Researcher: The target is a DUF2007 domain-containing protein from Halovibrio, possibly just one domain of it.

Target sequence: MTQVVSATYNSTMQAVNAYDELISMDFPREKVFFDKDANVVKVIVPDPGQREAQEMLNRHEPVDVQITPYEE

Starting nanobody, numbered sequentially along its chain: QVQLQESGGGLVQAGGSLRLSCAASGGTSSLRNMAWFRQAPGKAREFAAGITVRSGVTDYEDSVKGRFTISRDNAKNTMYLQMNSLKPEDTAVYYCAAATIYRGSGYNSESYYSYWGKGTQVTVSS

The two are predicted to dock like this:
Amino acid sequence: MTQVVSATYNSTMQAVNAYDELISMDFPREKVFFDKDANVVKVIVPDPGQREAQEMLNRHEPVDVQITPYEE
Amino acid sequence: QVQLQESGGGLVQAGGSLRLSCAASGGTSSLRNMAWFRQAPGKAREFAAGITVRSGVTDYEDSVKGRFTISRDNAKNTMYLQMNSLKPEDTAVYYCAAATIYRGSGYNSESYYSYWGKGTQVTVSS
């Protein structure tokens, strides 16, 4: 099952640090998205990667995290 | 190990400008975040400006916002701080700082950064 993990941050620096960490890992760049105006990072992950993605996003102390099914 | 060297400090009259440089060497491919901190006489060392290495995203302490500009030249592994409209309150030792790992929040805290330069004095006279 593939999911979208969406994290909202209090500052652009937090959001970009979270994004940059994901890019530095094995996550495909086409599955990681950054909305600078909203300070949101989204990651499309299959089940094996879901916990790692959540842990990395949470490391940067988001104000909100949403997990939704990826509809494809 | 990352080594940081500041330069560009000096004496300047209020309203003037200075440009600080921080040259990074040793292990620079692992740089993630860089920042300028400053320590005024009798005060704690405080965050002034920060920049992400990969994306170039910046942030500033409120008292310098609009007057200071942080930037980085990737080819030279050198970070800059352009300081305009300088005030006597900007008098401080300015330190270059760098982080090579991602941490939690707190990029405006000293503990976020593992590598530090020795500092360069900036003195703004009335």
């Amino acid at each position: 099952m593939t999911q979208v993990v969406s994290a909202t941050y209090n500052s652009t620096m937090q959001a970009v640090n979270a994004y940059d960490e994901l890019i530095s890992m094995d996550f495909p760049r086409e599955k990681v998205f950054f909305d600078k105006d909203a300070n949101v990072v989204k990651v499309i992950v299959p089940d094996p990667g879901q916990r790692e993605a959540q842990e990395m996003l949470n490391r940067h102390e988001p104000v909100d995290v949403q997990i939704t099914p990826y509809e494809e | 190990q990352v080594q940081l060297q500041e330069s560009g400090g000096g004496l300047v009259q209020a309203g003037g400008s200075l440009r600080l440089s921080c040259a990074a060497s040793g292990g620079t491919s692992s740089l993630r975040n860089m920042a300028w901190f400053r320590q005024a006489p009798g005060k704690a060392r405080e965050f002034a400006a920060g920049i992400t290495v990969r994306s170039g995203v910046t942030d500033y302490e409120d008292s310098v916002k609009g007057r200071f500009t942080i930037s980085r030249d990737n080819a030279k592994n050198t970070m800059y701080l352009q300081m305009n409209s300088l005030k006597p309150e900007d008098t401080a030792v300015y330190y270059c700082a760098a982080a090579t790992i991602y941490r939690g929040s707190g990029y405006n805290s000293e503990s976020y950064y593992s590598y530090w330069g020795k500092g360069t004095q900036v003195t703004v006279s009335s």

Where is the site?

Modeller: It is mostly helical, centred on target M13, V16, N17 and D20, with R59 and H60 alongside. The structures and outcomes here all come from computation, not measurement.

Researcher: What do the binder changes R54K and V57K, in CDR2, do?

Modeller: The variant is predicted to bind more weakly. R54 forms a salt bridge with target D20, and V57 rests against T12 and V16. Lysine may suit either place poorly, but the variant has no reliable placement to inspect.

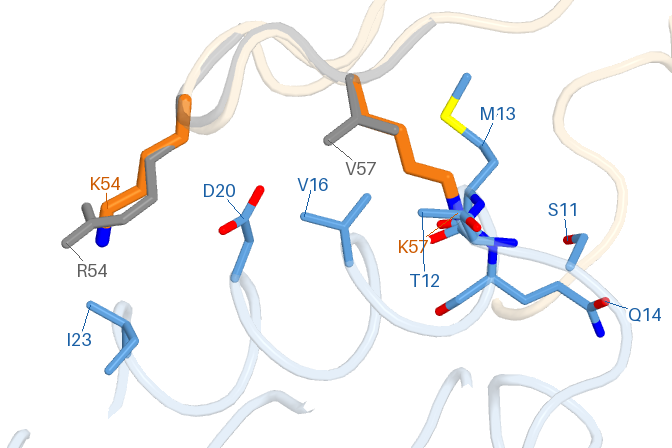
R54K and V57K overlaid on the earlier pose near target V16 and D20, with old side chains gray, new ones orange and target residues blue. Dashes in these pictures mark polar contacts in a single prediction; the text follows the consensus of the predictions, so the two can differ.

Researcher: And S55T in CDR2 with Y102R in CDR3?

Modeller: Predicted binding is weaker. S55 hydrogen-bonds to target D20, while Y102 lies against D20, E21 and H60. Arginine might seem suited to those acids, but no dependable pose emerges.

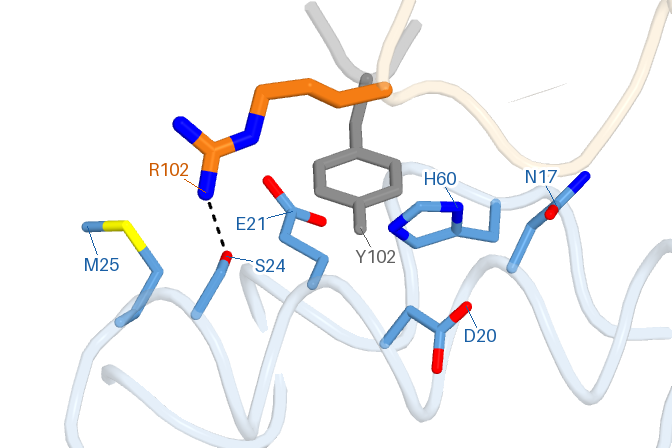
Y102R near target D20, E21 and H60.

Researcher: What about G50D in CDR2 with Y102A?

Modeller: This variant is expected to bind more weakly, with its pose uncertain. Aspartate adds charge where G50 grazes the target's hydrophobic M13, and alanine removes the tyrosine ring. Either could cost binding.

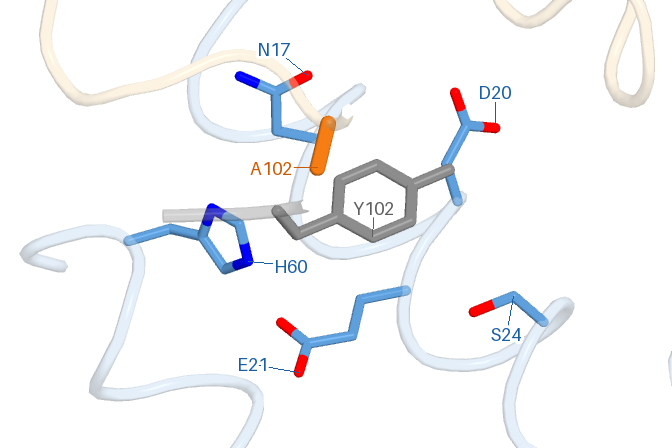
Y102A near target D20, E21 and H60.

Researcher: Y102Q with Y107D, both in CDR3?

Modeller: The prediction is weaker binding. Y107 covers target M13 and Q14, so two contacting rings go at once. The new contacts cannot be read reliably.

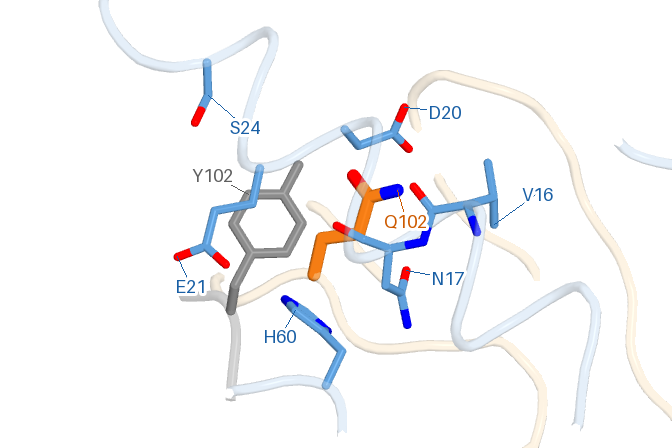
Y102Q overlaid on the earlier pose near target D20, E21 and H60.

Researcher: How do S55L and V57Q fare?

Modeller: They are predicted to bind far more tightly, making this the best design so far. L55 trades serine's hydrogen bond for packing against target V16, Y19 and D20. Q57 keeps valine's contacts, adds M13 and hydrogen-bonds to K36. Both longer side chains plausibly fill the interface better.

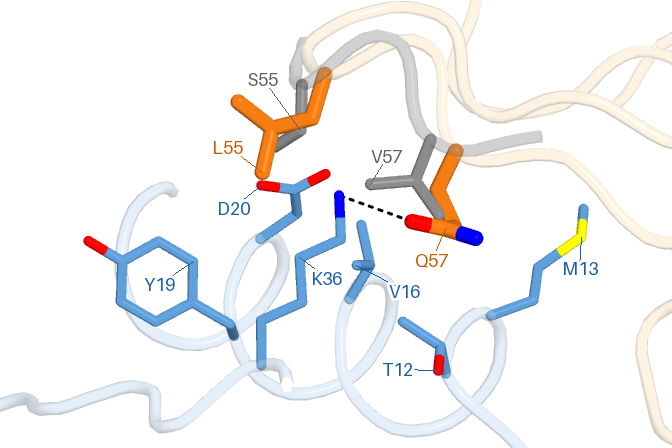
S55L and V57Q with target T12, M13, V16, Y19, D20 and K36.

Researcher: From there, Q57E with Y102R?

Modeller: Modelled binding is far weaker. Glutamate could in principle pair with target K36, as Q57 does, but it also brings charge beside M13 and V16, and Y102's ring is gone. With no trustworthy pose, the cause stays open.

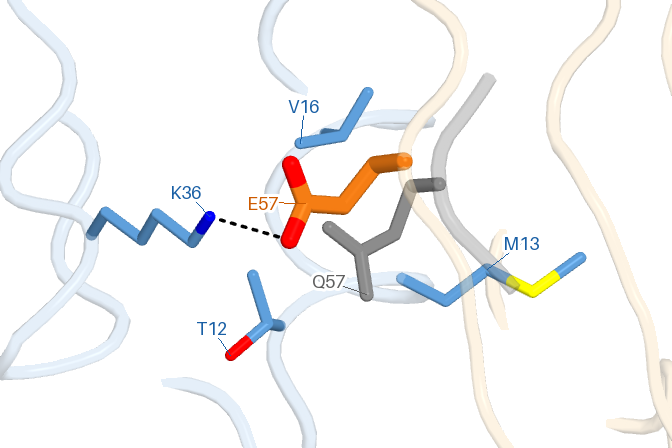
Q57E near target T12, M13, V16 and K36.

Researcher: Y102H and G104W, in CDR3?

Modeller: The pair is predicted to bind much more weakly, and its placement is unresolved. Histidine offers a smaller ring than tyrosine, while tryptophan adds great bulk where G104 skims target R59 and E61.

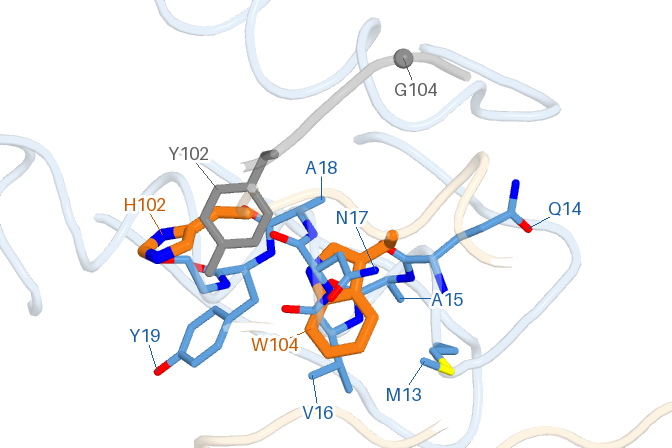
Y102H and G104W overlaid on the earlier pose, with target M13 through D20.

Researcher: L55I with Y112K in CDR3?

Modeller: Binding is predicted to weaken. I55 keeps leucine's partners, but K112 loses tyrosine's light touch on target N17 and H60. Binder Y102 leaves D20, and R103 moves against H60 and the like-charged R59, so a shift in CDR3 may be responsible.

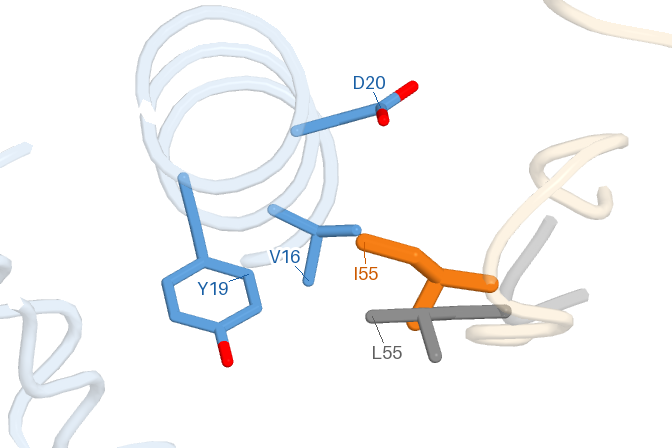
L55I with target V16, Y19 and D20.

Researcher: G50A and T58S, both in CDR2?

Modeller: This variant is predicted to bind more tightly and becomes the best design so far. Alanine's methyl group packs against target M13, which glycine only brushed, and N33 in CDR1 joins it. Position 58 stays peripheral, so snugger enclosure of M13 is the likelier explanation.

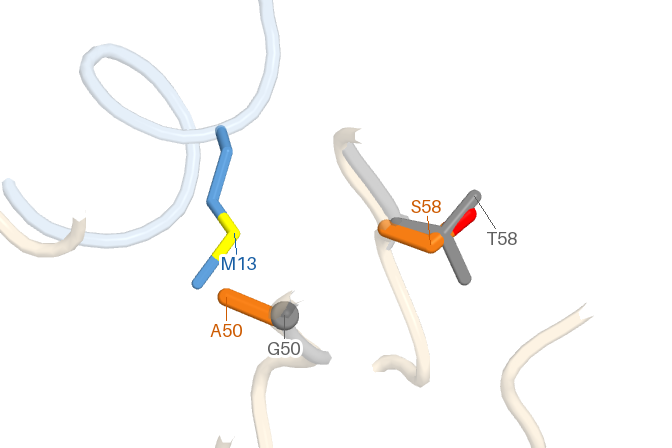
G50A and T58S with target M13.

Researcher: D59S in CDR2 with R103K in CDR3?

Modeller: Much weaker binding is predicted. S59 still meets target M13, and K103, like arginine, hardly reaches R59. However, binder N33 and A50 lose their packing on M13, and Y107 its hydrogen bond to S11. Those losses apparently outweigh new CDR3 contacts, including a Y102 hydrogen bond to D20.

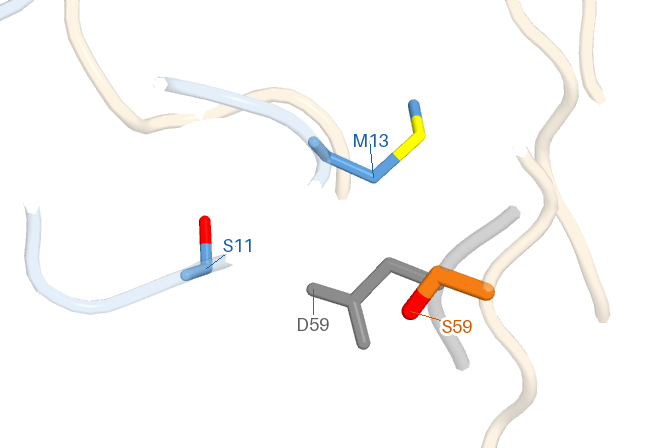
D59S with target S11 and M13.

Researcher: Y102F with R103S?

Modeller: These are expected to bind far more weakly. F102 keeps target N17, D20 and E21 but loses H60, which S103 only grazes, and binder N33 slips off M13. Tyrosine's hydroxyl may matter, though the arginine is gone too.

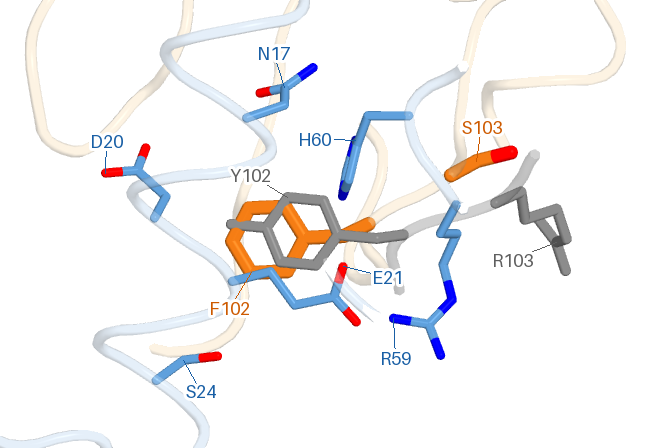
Y102F and R103S with target N17, D20, E21, R59 and H60.

Researcher: T52V with L55I, in CDR2?

Modeller: Predicted binding is about the same, so neither is kept. V52 contacts target M13 and V16 as threonine does, and I55 reaches V16, Y19 and D20. New CDR3 hydrogen bonds may offset the loss of binder Q57's bond to K36 and N33's contact with M13.

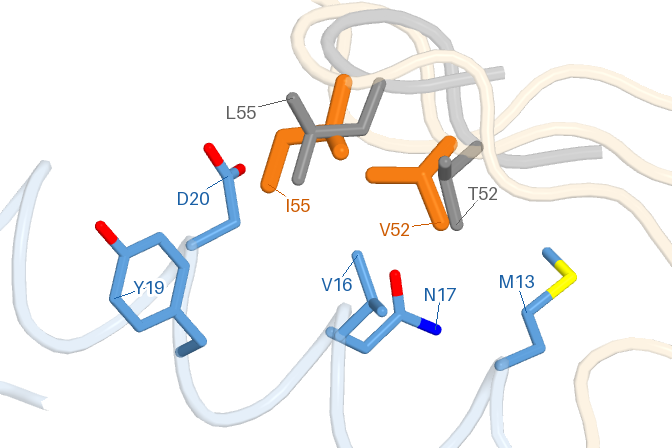
T52V and L55I with target M13, V16, Y19 and D20.

Researcher: T52S with G104R?

Modeller: Together they are predicted to bind more tightly, giving a new best design so far. S52 touches target M13 and V16 more lightly than threonine. R104 reaches much further than glycine, lying along target R59 and hydrogen-bonding to the N58 backbone, while Y102 gains a hydrogen bond to D20. These additions probably outweigh the nearby like charge.

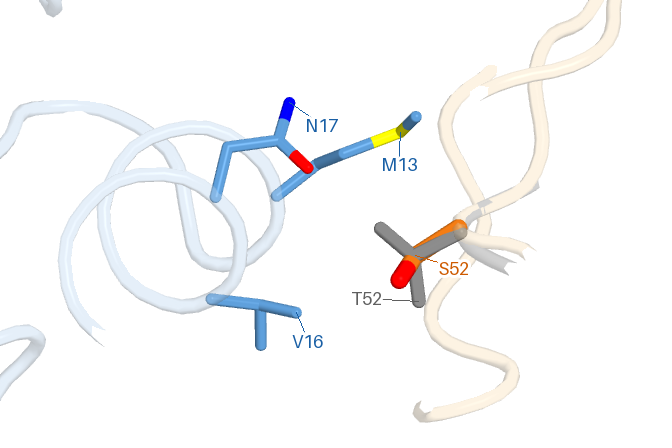
T52S with target M13, V16 and N17.

Researcher: R54K with Y102I?

Modeller: The variant is predicted to bind far more weakly. K54 keeps the charge but loses the salt bridge to target D20. I102 gives up E21, H60 and the hydrogen bond to D20. Losing both polar links to that aspartate is a plausible cause, although contacts elsewhere loosen too.

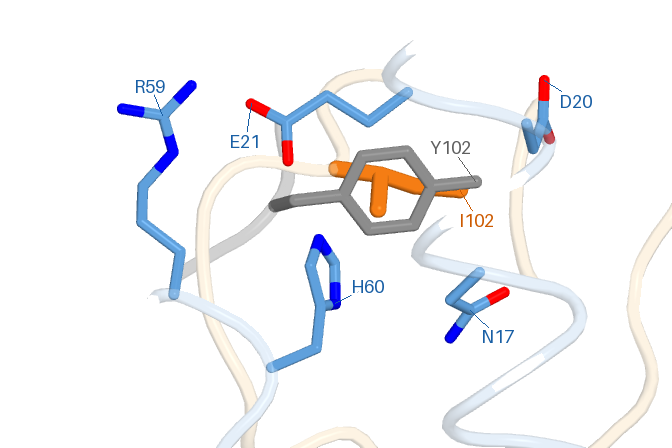
Y102I with target N17, D20, E21 and H60.

Researcher: S52A with S58Y?

Modeller: Expected binding is essentially unchanged, and the serines stay. Old and new side chains alike only skim the target around M13, which suggests some latitude at both positions.

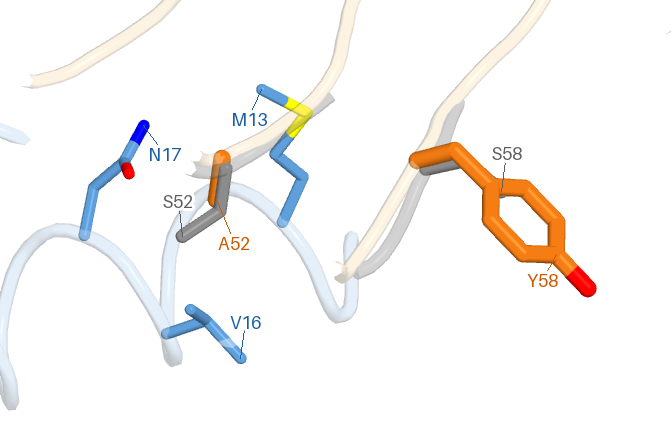
S52A and S58Y with target M13, V16 and N17.

Researcher: I51F in CDR2 with Y102F?

Modeller: Binding is modelled as far weaker. F102 keeps tyrosine's packing partners but cannot hydrogen-bond to target D20. F51, like isoleucine, scarcely meets M13, yet its bulk could disturb the loop, and binder N33 loses M13.

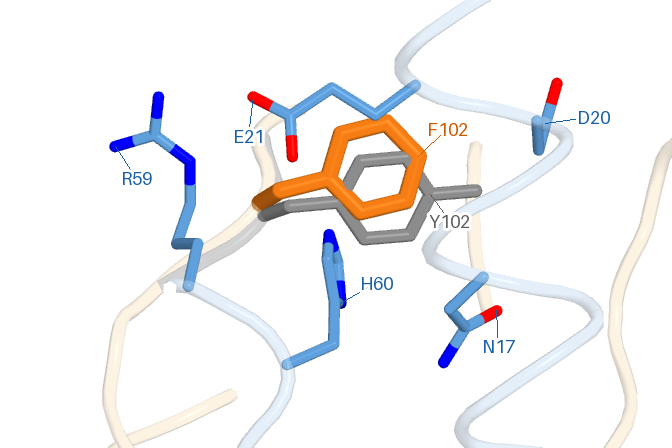
Y102F with target N17, D20, E21 and H60.

Researcher: Which design is best overall?

Modeller: The one carrying G50A, T52S, S55L, V57Q, T58S and G104R. It has a confident modelled interface and is predicted to bind far more tightly than the start.

Final sequence: QVQLQESGGGLVQAGGSLRLSCAASGGTSSLRNMAWFRQAPGKAREFAAAISVRLGQSDYEDSVKGRFTISRDNAKNTMYLQMNSLKPEDTAVYYCAAATIYRRSGYNSESYYSYWGKGTQVTVSS

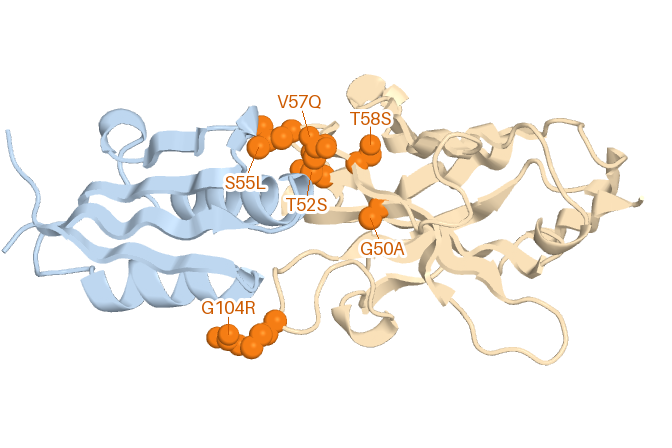
The final complex, target pale blue and binder pale orange, with side chains that differ from the start as orange spheres.

Researcher: What does this target want from a binder?

Modeller: The predictions favor close packing around target M13, from binder N33, a small A50, D59 and aromatic Y107. They favor a branched hydrophobic residue at 55 against target V16 and Y19, and a neutral glutamine at 57 reaching K36. Target D20 is best met by binder R54 and Y102, with the long R104 extending to the target's N58 backbone.

They disfavor loosening the packing on M13, lysine at 54, charge at 57 and, most consistently, replacing Y102: every variant lacking it is predicted to bind more weakly. Since all changes come in pairs, each residue's share remains an inference.